The target was the PaRep2b domain-containing protein from Thermoproteaceae.

Target sequence: MGSLRLIDVRGVEVDVGDRRHVVDVLGGGAQSEEGRSGRTLLRITIAAEVDGVRRDYIMTFGRYGRNNAAVGYAVARADAPGGREADAERLSALIKALTGREPRIRRMKDGTIMIECGREHLEGFMRYAELAEAIARWLEETGRRGGRRAGADR

Starting minibinder sequence: EEYKELESKYYIVTLSSGQKVEALVTFYEDSNGNRFYYFFVAGAKTQDELTDYMDQAYKKIEKILQ

Here is the predicted structure of the unmutated complex.
């Protein structure tokens, strides 16, 4: 677990839609944080350069719904080069490069573009040494049964 | 792992500030027929705003869908 390193992700090419992107990861980390409601959230930060555009990308995971699902979310930035659309595409490329899976894109009526990840993306992130321990701890602490800490296997 | 997407519904959630934001709730069904949902909240411009809006909204959404 955690056998890969974020800083070794360099020059990785991925396709998102019909466009090819080049991803270079500069670093990153993950940590739990307490939300306003007292729930424990997970913050993942990846410093990366995608197509020559350098940004810190932040994704938050929380547990939601009756099945206590791990759901990750990020908002595309209007102030990024190329606007929300370009930022969402670069973030999608970054997530695909790191996890092997594209995220889902959600387009809201007000023009907001959100990037959605699931447990499969989180498991992909967990393969990286810089992220693995915090993710594993967050999964265990927020774990498998709503309202209880002891979880069923898997 | 692959869930069947059933439908989405929009709700208005009032944040602690009094701001009203749209929440998009999507419903899914797993391979055993169990249904679940998750949601997103519009209006955020930064990740910190998004995280805060999501955190405020989840209890309200759970109450609506109860």
């Amino acid at each position: 677990m955690g056998s890969l390193r974020l800083i070794d992700v360099r020059g990785v090419e991925v396709d998102v839609g019909d466009r090819r992107h080049v991803v270079d990861v500069l670093g990153g980390g993950a940590q739990s944080e307490e939300g306003r409601s007292g729930r424990t959230l997970l913050r993942i930060t990846i410093a990366a350069e995608v197509d020559g555009v350098r940004r810190d990308y932040i994704m938050t995971f929380g547990r939601y719904g009756r099945n206590n699902a791990a759901v990750g979310y990020a908002v595309a930035r209007a102030d990024a080069p190329g606007g929300r659309e370009a930022d969402a595409e670069r973030l999608s490329a970054l997530i695909k490069a790191l996890t092997g899976r594209e995220p889902r894109i959600r387009r809201m009526k007000d023009g907001t573009i959100m990037i959605e990840c699931g447990r499969e993306h989180l498991e992909g992130f967990m393969r990286y040494a810089e992220l693995a321990e915090a993710i594993a701890r967050w999964l265990e602490e927020t774990g498998r049964r709503g309202g209880r800490r002891a979880g069923a296997d898997r | 792992e692959e869930y069947k997407e059933l439908e989405s519904k929009y709700y208005i959630v009032t944040l602690s500030s009094g701001q009203k934001v749209e929440a998009l709730v999507t419903f899914y069904e797993d391979s055993n027929g169990n249904r679940f949902y998750y949601f997103f909240v519009a209006g955020a411009k930064t990740q910190d705003e998004l995280t805060d809006y999501m955190d405020q909204a989840y209890k309200k959404i759970e109450k609506i869908l109860q």

All structures and binding outcomes here were computed, and none was tested by experiment.

## Design 1

The replacement p.Met54His, in the binder's helix, was predicted to weaken binding. Methionine had rested against target Tyr64 and Tyr73. Histidine kept these neighbours and added a hydrogen bond to Tyr64, which apparently did not make up for placing a polar ring where a flexible, nonpolar chain had been. The starting design remained the running best.

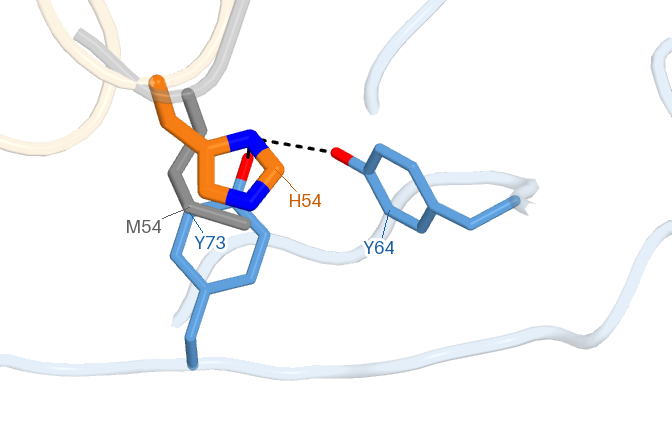
The p.Met54His site, with the old side chain in gray, the new one in orange, and target Tyr64 and Tyr73 in blue. These views use one predicted model apiece and draw its polar contacts as dashes; some don't hold up in repeat predictions, and the text doesn't count them.

## Design 2

With p.Leu50Lys, one helical turn earlier, the modelled interface deteriorated sharply. Leucine had nestled among target Tyr73, Ala74, Val75 and Met114, whereas lysine reached only Tyr73 and Met114. Burying a charge in this largely nonpolar patch was the likely cost, and the replacement was dropped.

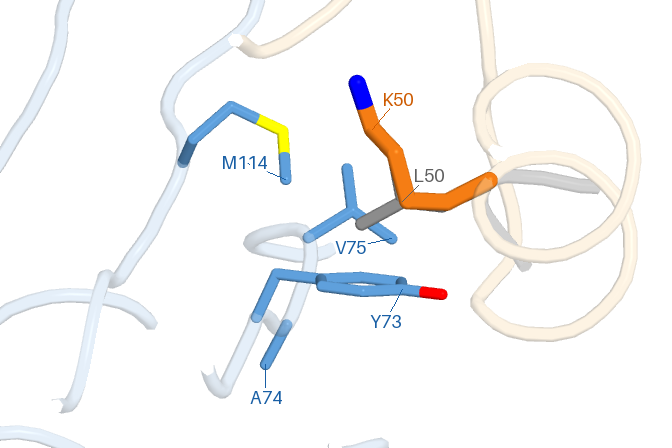
The p.Leu50Lys site with target Tyr73, Ala74, Val75 and Met114.

## Design 3

In the binder's third strand, p.Phe39Val was predicted to be beneficial. Phenylalanine had leaned on target Tyr64, while valine had no consistent partner, and binder Phe40 and Tyr58 also lost contacts. These losses did not explain the gain, though valine's preference for strands may have contributed. This design became the running best.

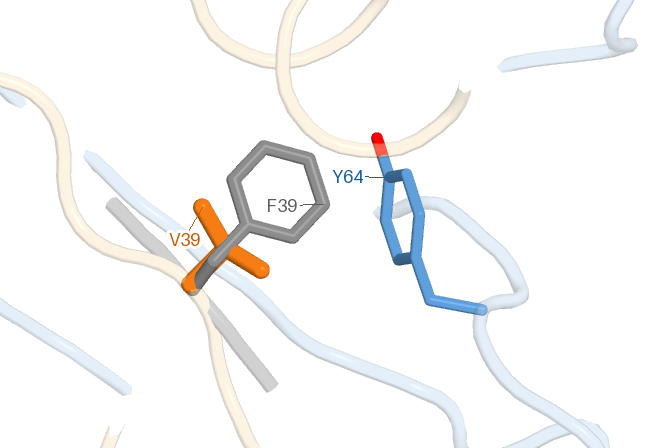
The p.Phe39Val replacement beside target Tyr64.

## Design 4

The helix replacement p.Tyr58Arg was predicted to be neutral. Arginine lay against target Tyr64 as tyrosine had, but brought its positive charge near target Arg39. Binder Thr51 and Asp55 lost hydrogen bonds, while binder Glu2 gained a salt bridge to target Arg101. These changes may have offset one another, and Tyr58 was kept.

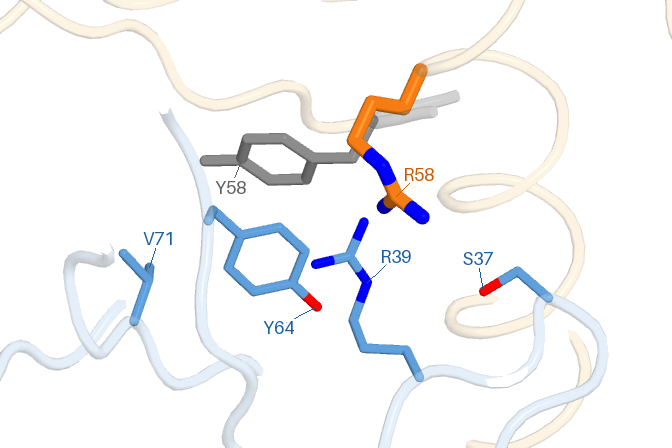
The p.Tyr58Arg site with target Ser37, Arg39, Tyr64 and Val71.

## Design 5

Also in the helix, p.Leu50Gln was predicted to diminish binding. Glutamine preserved leucine's contacts with target Tyr73, Val75 and Met114, but not Ala74. Taken with the lysine result, this suggested that the patch disfavored polar groups even when they were uncharged. Leucine stayed.

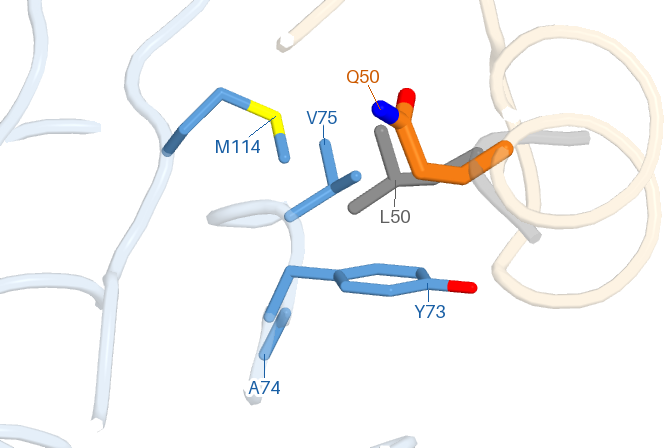
Target Tyr73, Ala74, Val75 and Met114 around p.Leu50Gln.

## Design 6

At the next helix position, p.Thr51Phe was predicted to be strongly deleterious. Threonine's hydrogen bond to target Thr60 gave way to ring contacts with target Leu41, Thr60 and Tyr73. The binder shifted, and its loop residues Gly43 and Lys45 lost their backbone hydrogen bonds to the target. The ring was probably too large for the space, and it was not retained.

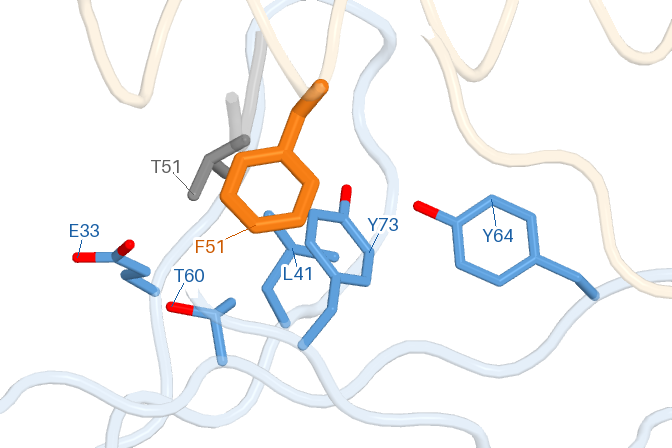
The p.Thr51Phe site with target Glu33, Leu41, Thr60, Tyr64 and Tyr73.

## Design 7

After p.Gln47Thr, at the start of the helix, the modelled interface deteriorated. Glutamine had contacted target Ile58 and Ala74 while hydrogen bonding to Thr60 and the backbone of Tyr73 and Val75. Threonine only grazed these residues, presumably being too short to sustain the network. The running best kept Gln47.

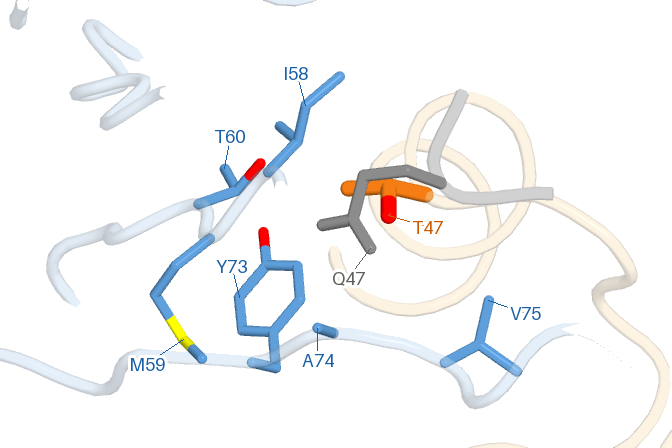
The p.Gln47Thr site with target Ile58, Thr60, Tyr73, Ala74 and Val75.

## Design 8

The third-strand replacement p.Phe40Tyr was predicted to strengthen binding. Tyrosine kept phenylalanine's contacts with target Arg106, Met114 and Glu116, added Tyr73 and Met108, and formed a hydrogen bond to Glu116. The hydroxyl seemed to suit a site where a nonpolar surface ended at a carboxylate. This design, carrying Val39 and Tyr40, became the running best.

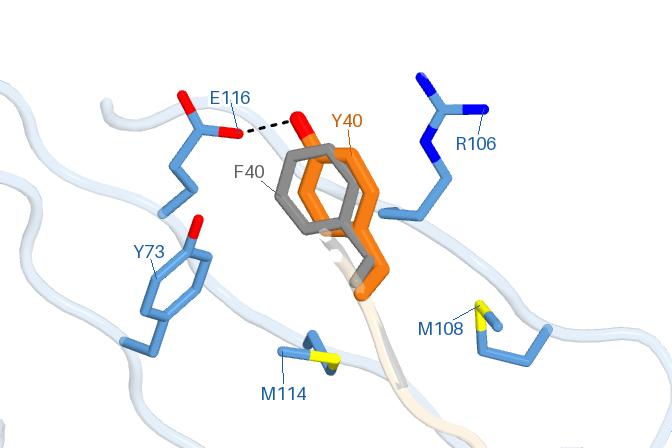
Target Tyr73, Arg106, Met108, Met114 and Glu116 around p.Phe40Tyr.

## Design 9

Late in the helix, the charge reversal p.Glu62Lys was predicted to be deleterious. Glutamate had formed a salt bridge with target Arg39 and a hydrogen bond to the backbone of target Gly65. Lysine found no lasting partner, and binder Asp55 also lost part of its hold on the target. These losses plausibly explained the result, and Glu62 was retained.

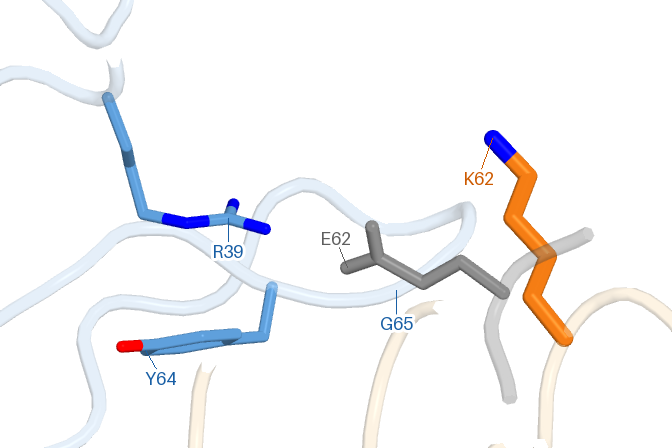
The p.Glu62Lys site with target Arg39, Tyr64 and Gly65.

## Design 10

At the same position, p.Glu62Tyr left predicted binding about the same. Tyrosine gave up glutamate's salt bridge and hydrogen bond but lay along target Gly65, Arg66 and Arg154. Unlike lysine, it offered surface contact that may have compensated for the missing polar bonds. The running best did not change.

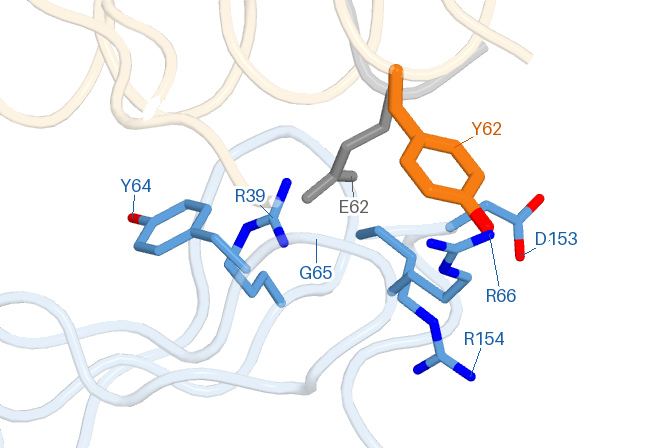
The p.Glu62Tyr site with target Arg39, Gly65, Arg66 and Arg154.

## Design 11

Back in the third strand, p.Val39Gly was predicted to weaken binding. In the running best, the backbone of Val39 now made a hydrogen bond to target Tyr73, and this disappeared with glycine. Since glycine has the same backbone groups, its flexibility may have loosened the strand that positioned them. Valine stayed.

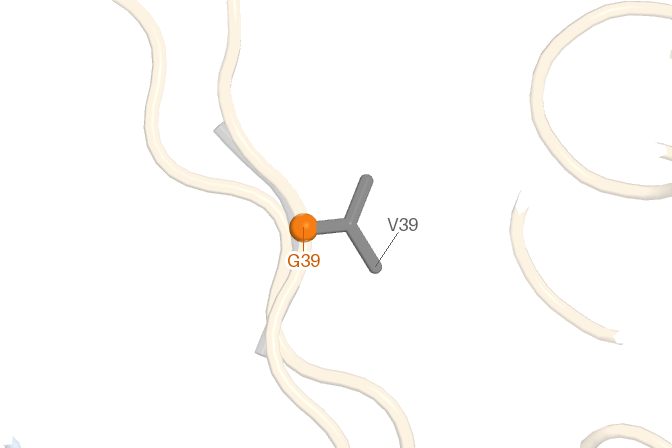
The p.Val39Gly site on the binder.

## Design 12

In the loop after that strand, p.Gly43Thr was predicted to be neutral. Both residues used their backbone to hydrogen bond with target Asp110 and Thr112, so the added side chain appeared to be tolerated without contributing. It was not carried forward.

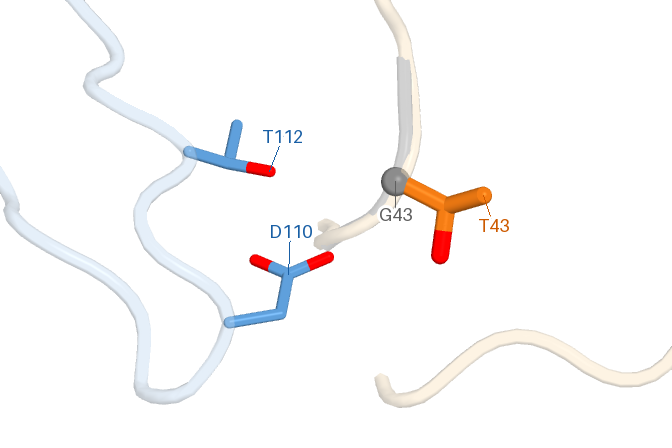
The p.Gly43Thr replacement beside target Asp110 and Thr112.

## Design 13

With p.Tyr3Glu, near the binder's amino terminus, the modelled interface neither improved nor deteriorated. A hydrogen bond to target Arg154 was exchanged for salt bridges with target Arg104 and Arg154. Charge pairs on a loop often compete with water, which may have limited their value here. Tyr3 was kept.

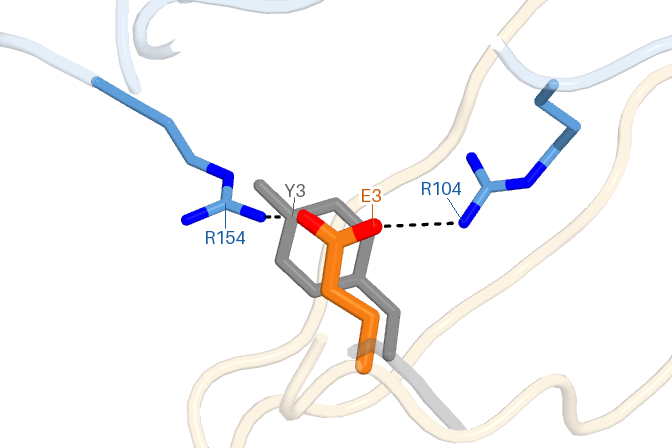
The p.Tyr3Glu site with target Arg104 and Arg154.

## Design 14

Another loop replacement, p.Ser16Glu, made no appreciable difference to predicted binding. Serine had only brushed target Arg36, whereas glutamate lay against it and formed a salt bridge. The cost of immobilizing long, charged side chains may have cancelled the attraction. Ser16 remained.

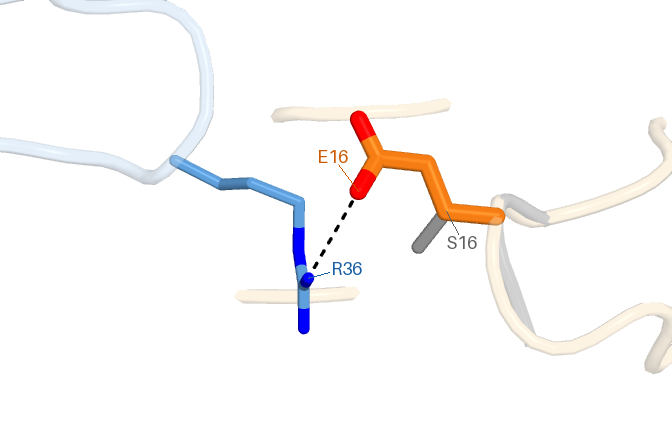
The p.Ser16Glu replacement beside target Arg36.

## Design 15

In the helix, p.Leu50Val was predicted to be neutral. Valine kept contact with target Tyr73, Val75 and Met114 and lost Ala74, just as glutamine had. Their different outcomes suggested that nonpolar character mattered more than reaching Ala74. The running best retained leucine.

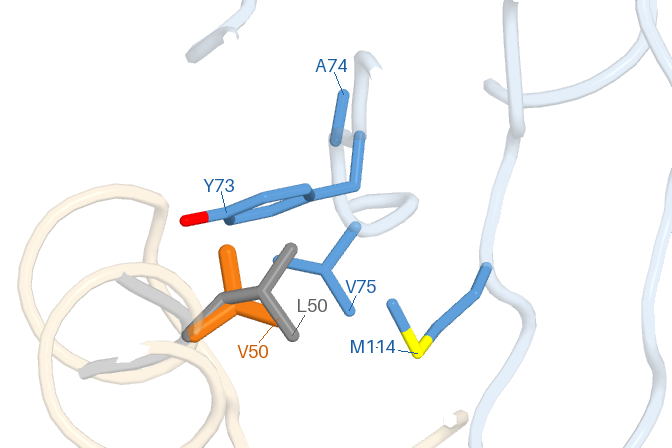
The p.Leu50Val site with target Tyr73, Ala74, Val75 and Met114.

## Design 16

The third-strand replacement p.Tyr38Met left the modelled interface about as good as before. Methionine touched target Val71 and Glu116 as tyrosine had, implying that an aromatic ring was not essential here. The replacement was not adopted.

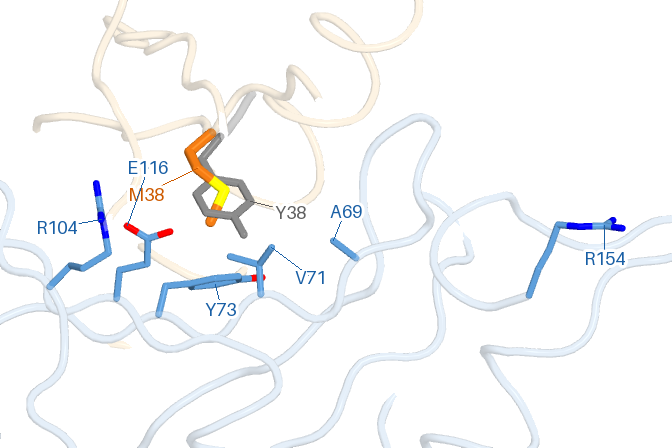
The p.Tyr38Met site with target residues including Val71, Arg104 and Glu116.

## Design 17

The helix replacement p.Leu50Trp was predicted to diminish binding greatly. Tryptophan contacted target Tyr73, Val75 and Met114 but not Ala74, and binder Met54 lost its contact with target Met114. Because valine had done without Ala74, crowding by the large indole ring was the more plausible cause. Leucine again stayed.

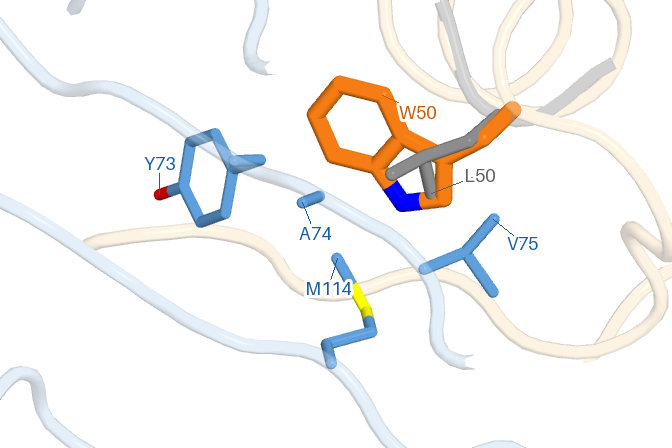
Target Tyr73, Ala74, Val75 and Met114 around p.Leu50Trp.

## Design 18

In the third strand, p.Val39Pro was predicted to be neutral. Proline preserved the backbone hydrogen bond to target Tyr73 and added contact with target Tyr64, amid mixed gains and losses elsewhere. Proline and valine both restrict the backbone more than glycine or phenylalanine do, which might explain the pattern at this position. Val39 was kept.

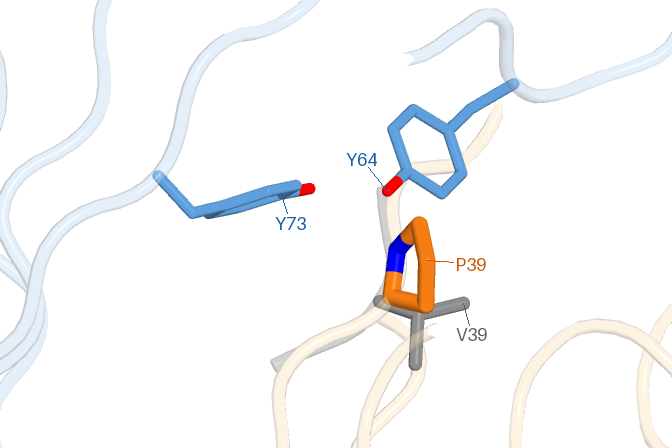
The p.Val39Pro replacement beside target Tyr64 and Tyr73.

## Design 19

At the neighbouring strand position, p.Tyr38Arg was predicted to boost binding. Arginine maintained tyrosine's contacts with target Val71 and Glu116 and added a salt bridge to Glu116. Methionine had touched the same residues without benefit, so the complementary charge was the likely source of the gain. This design became the running best.

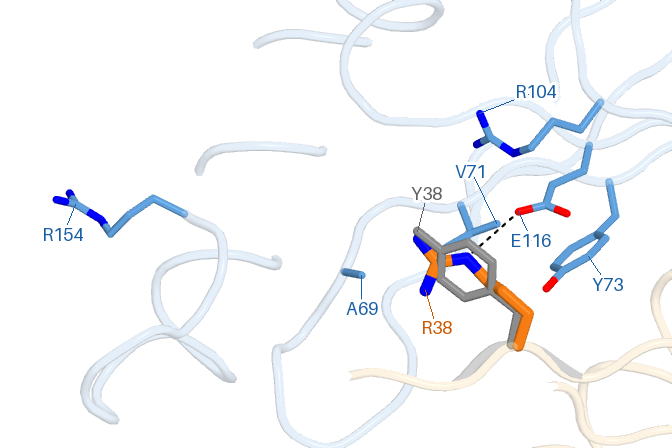
The p.Tyr38Arg site with target residues including Val71, Arg104 and Glu116.

## The best design and the target's preferences

The best design overall carried p.Tyr38Arg + p.Phe39Val + p.Phe40Tyr. Its modelled interface was greatly improved over the start and was predicted with confidence.

Final sequence: EEYKELESKYYIVTLSSGQKVEALVTFYEDSNGNRFYRVYVAGAKTQDELTDYMDQAYKKIEKILQ

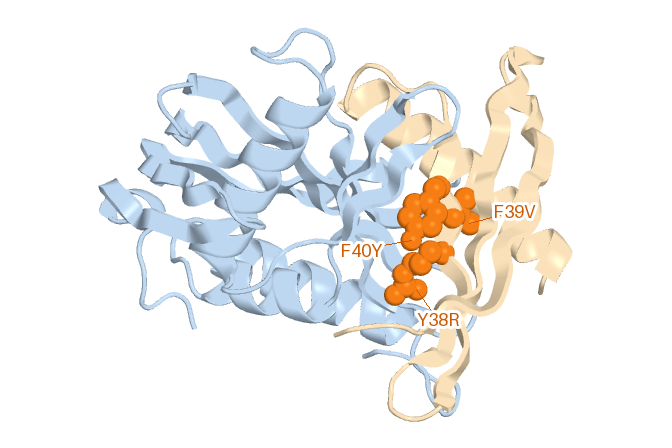
The final complex, with the target in pale blue, the binder in pale orange and the side chains that differ from the start as orange spheres.

In the binder's third strand, the predictions favored side chains that combined close packing with a polar bond to target Glu116: arginine at 38 and tyrosine at 40. Between them, position 39 did best with a compact residue that restrained the backbone, either valine or proline.

Along the binder's helix, they favored a long hydrogen-bonding glutamine at 47, a modestly sized aliphatic leucine or valine at 50, a small polar threonine at 51 and a flexible, nonpolar methionine at 54. These residues covered the target's surface around Thr60, Tyr73 and Met114. Binder position 62 accepted either glutamate, paired with target Arg39, or tyrosine lying along the nearby target loop.

The predictions argued against polar or very bulky residues at binder position 50, a shorter side chain at 47, a large ring at 51, histidine at 54, glycine or phenylalanine at 39 and lysine at 62. Extra salt bridges from binder loop positions 3 and 16 brought no predicted gain, whereas the one from Arg38, set within the closely packed strand, accompanied stronger predicted binding.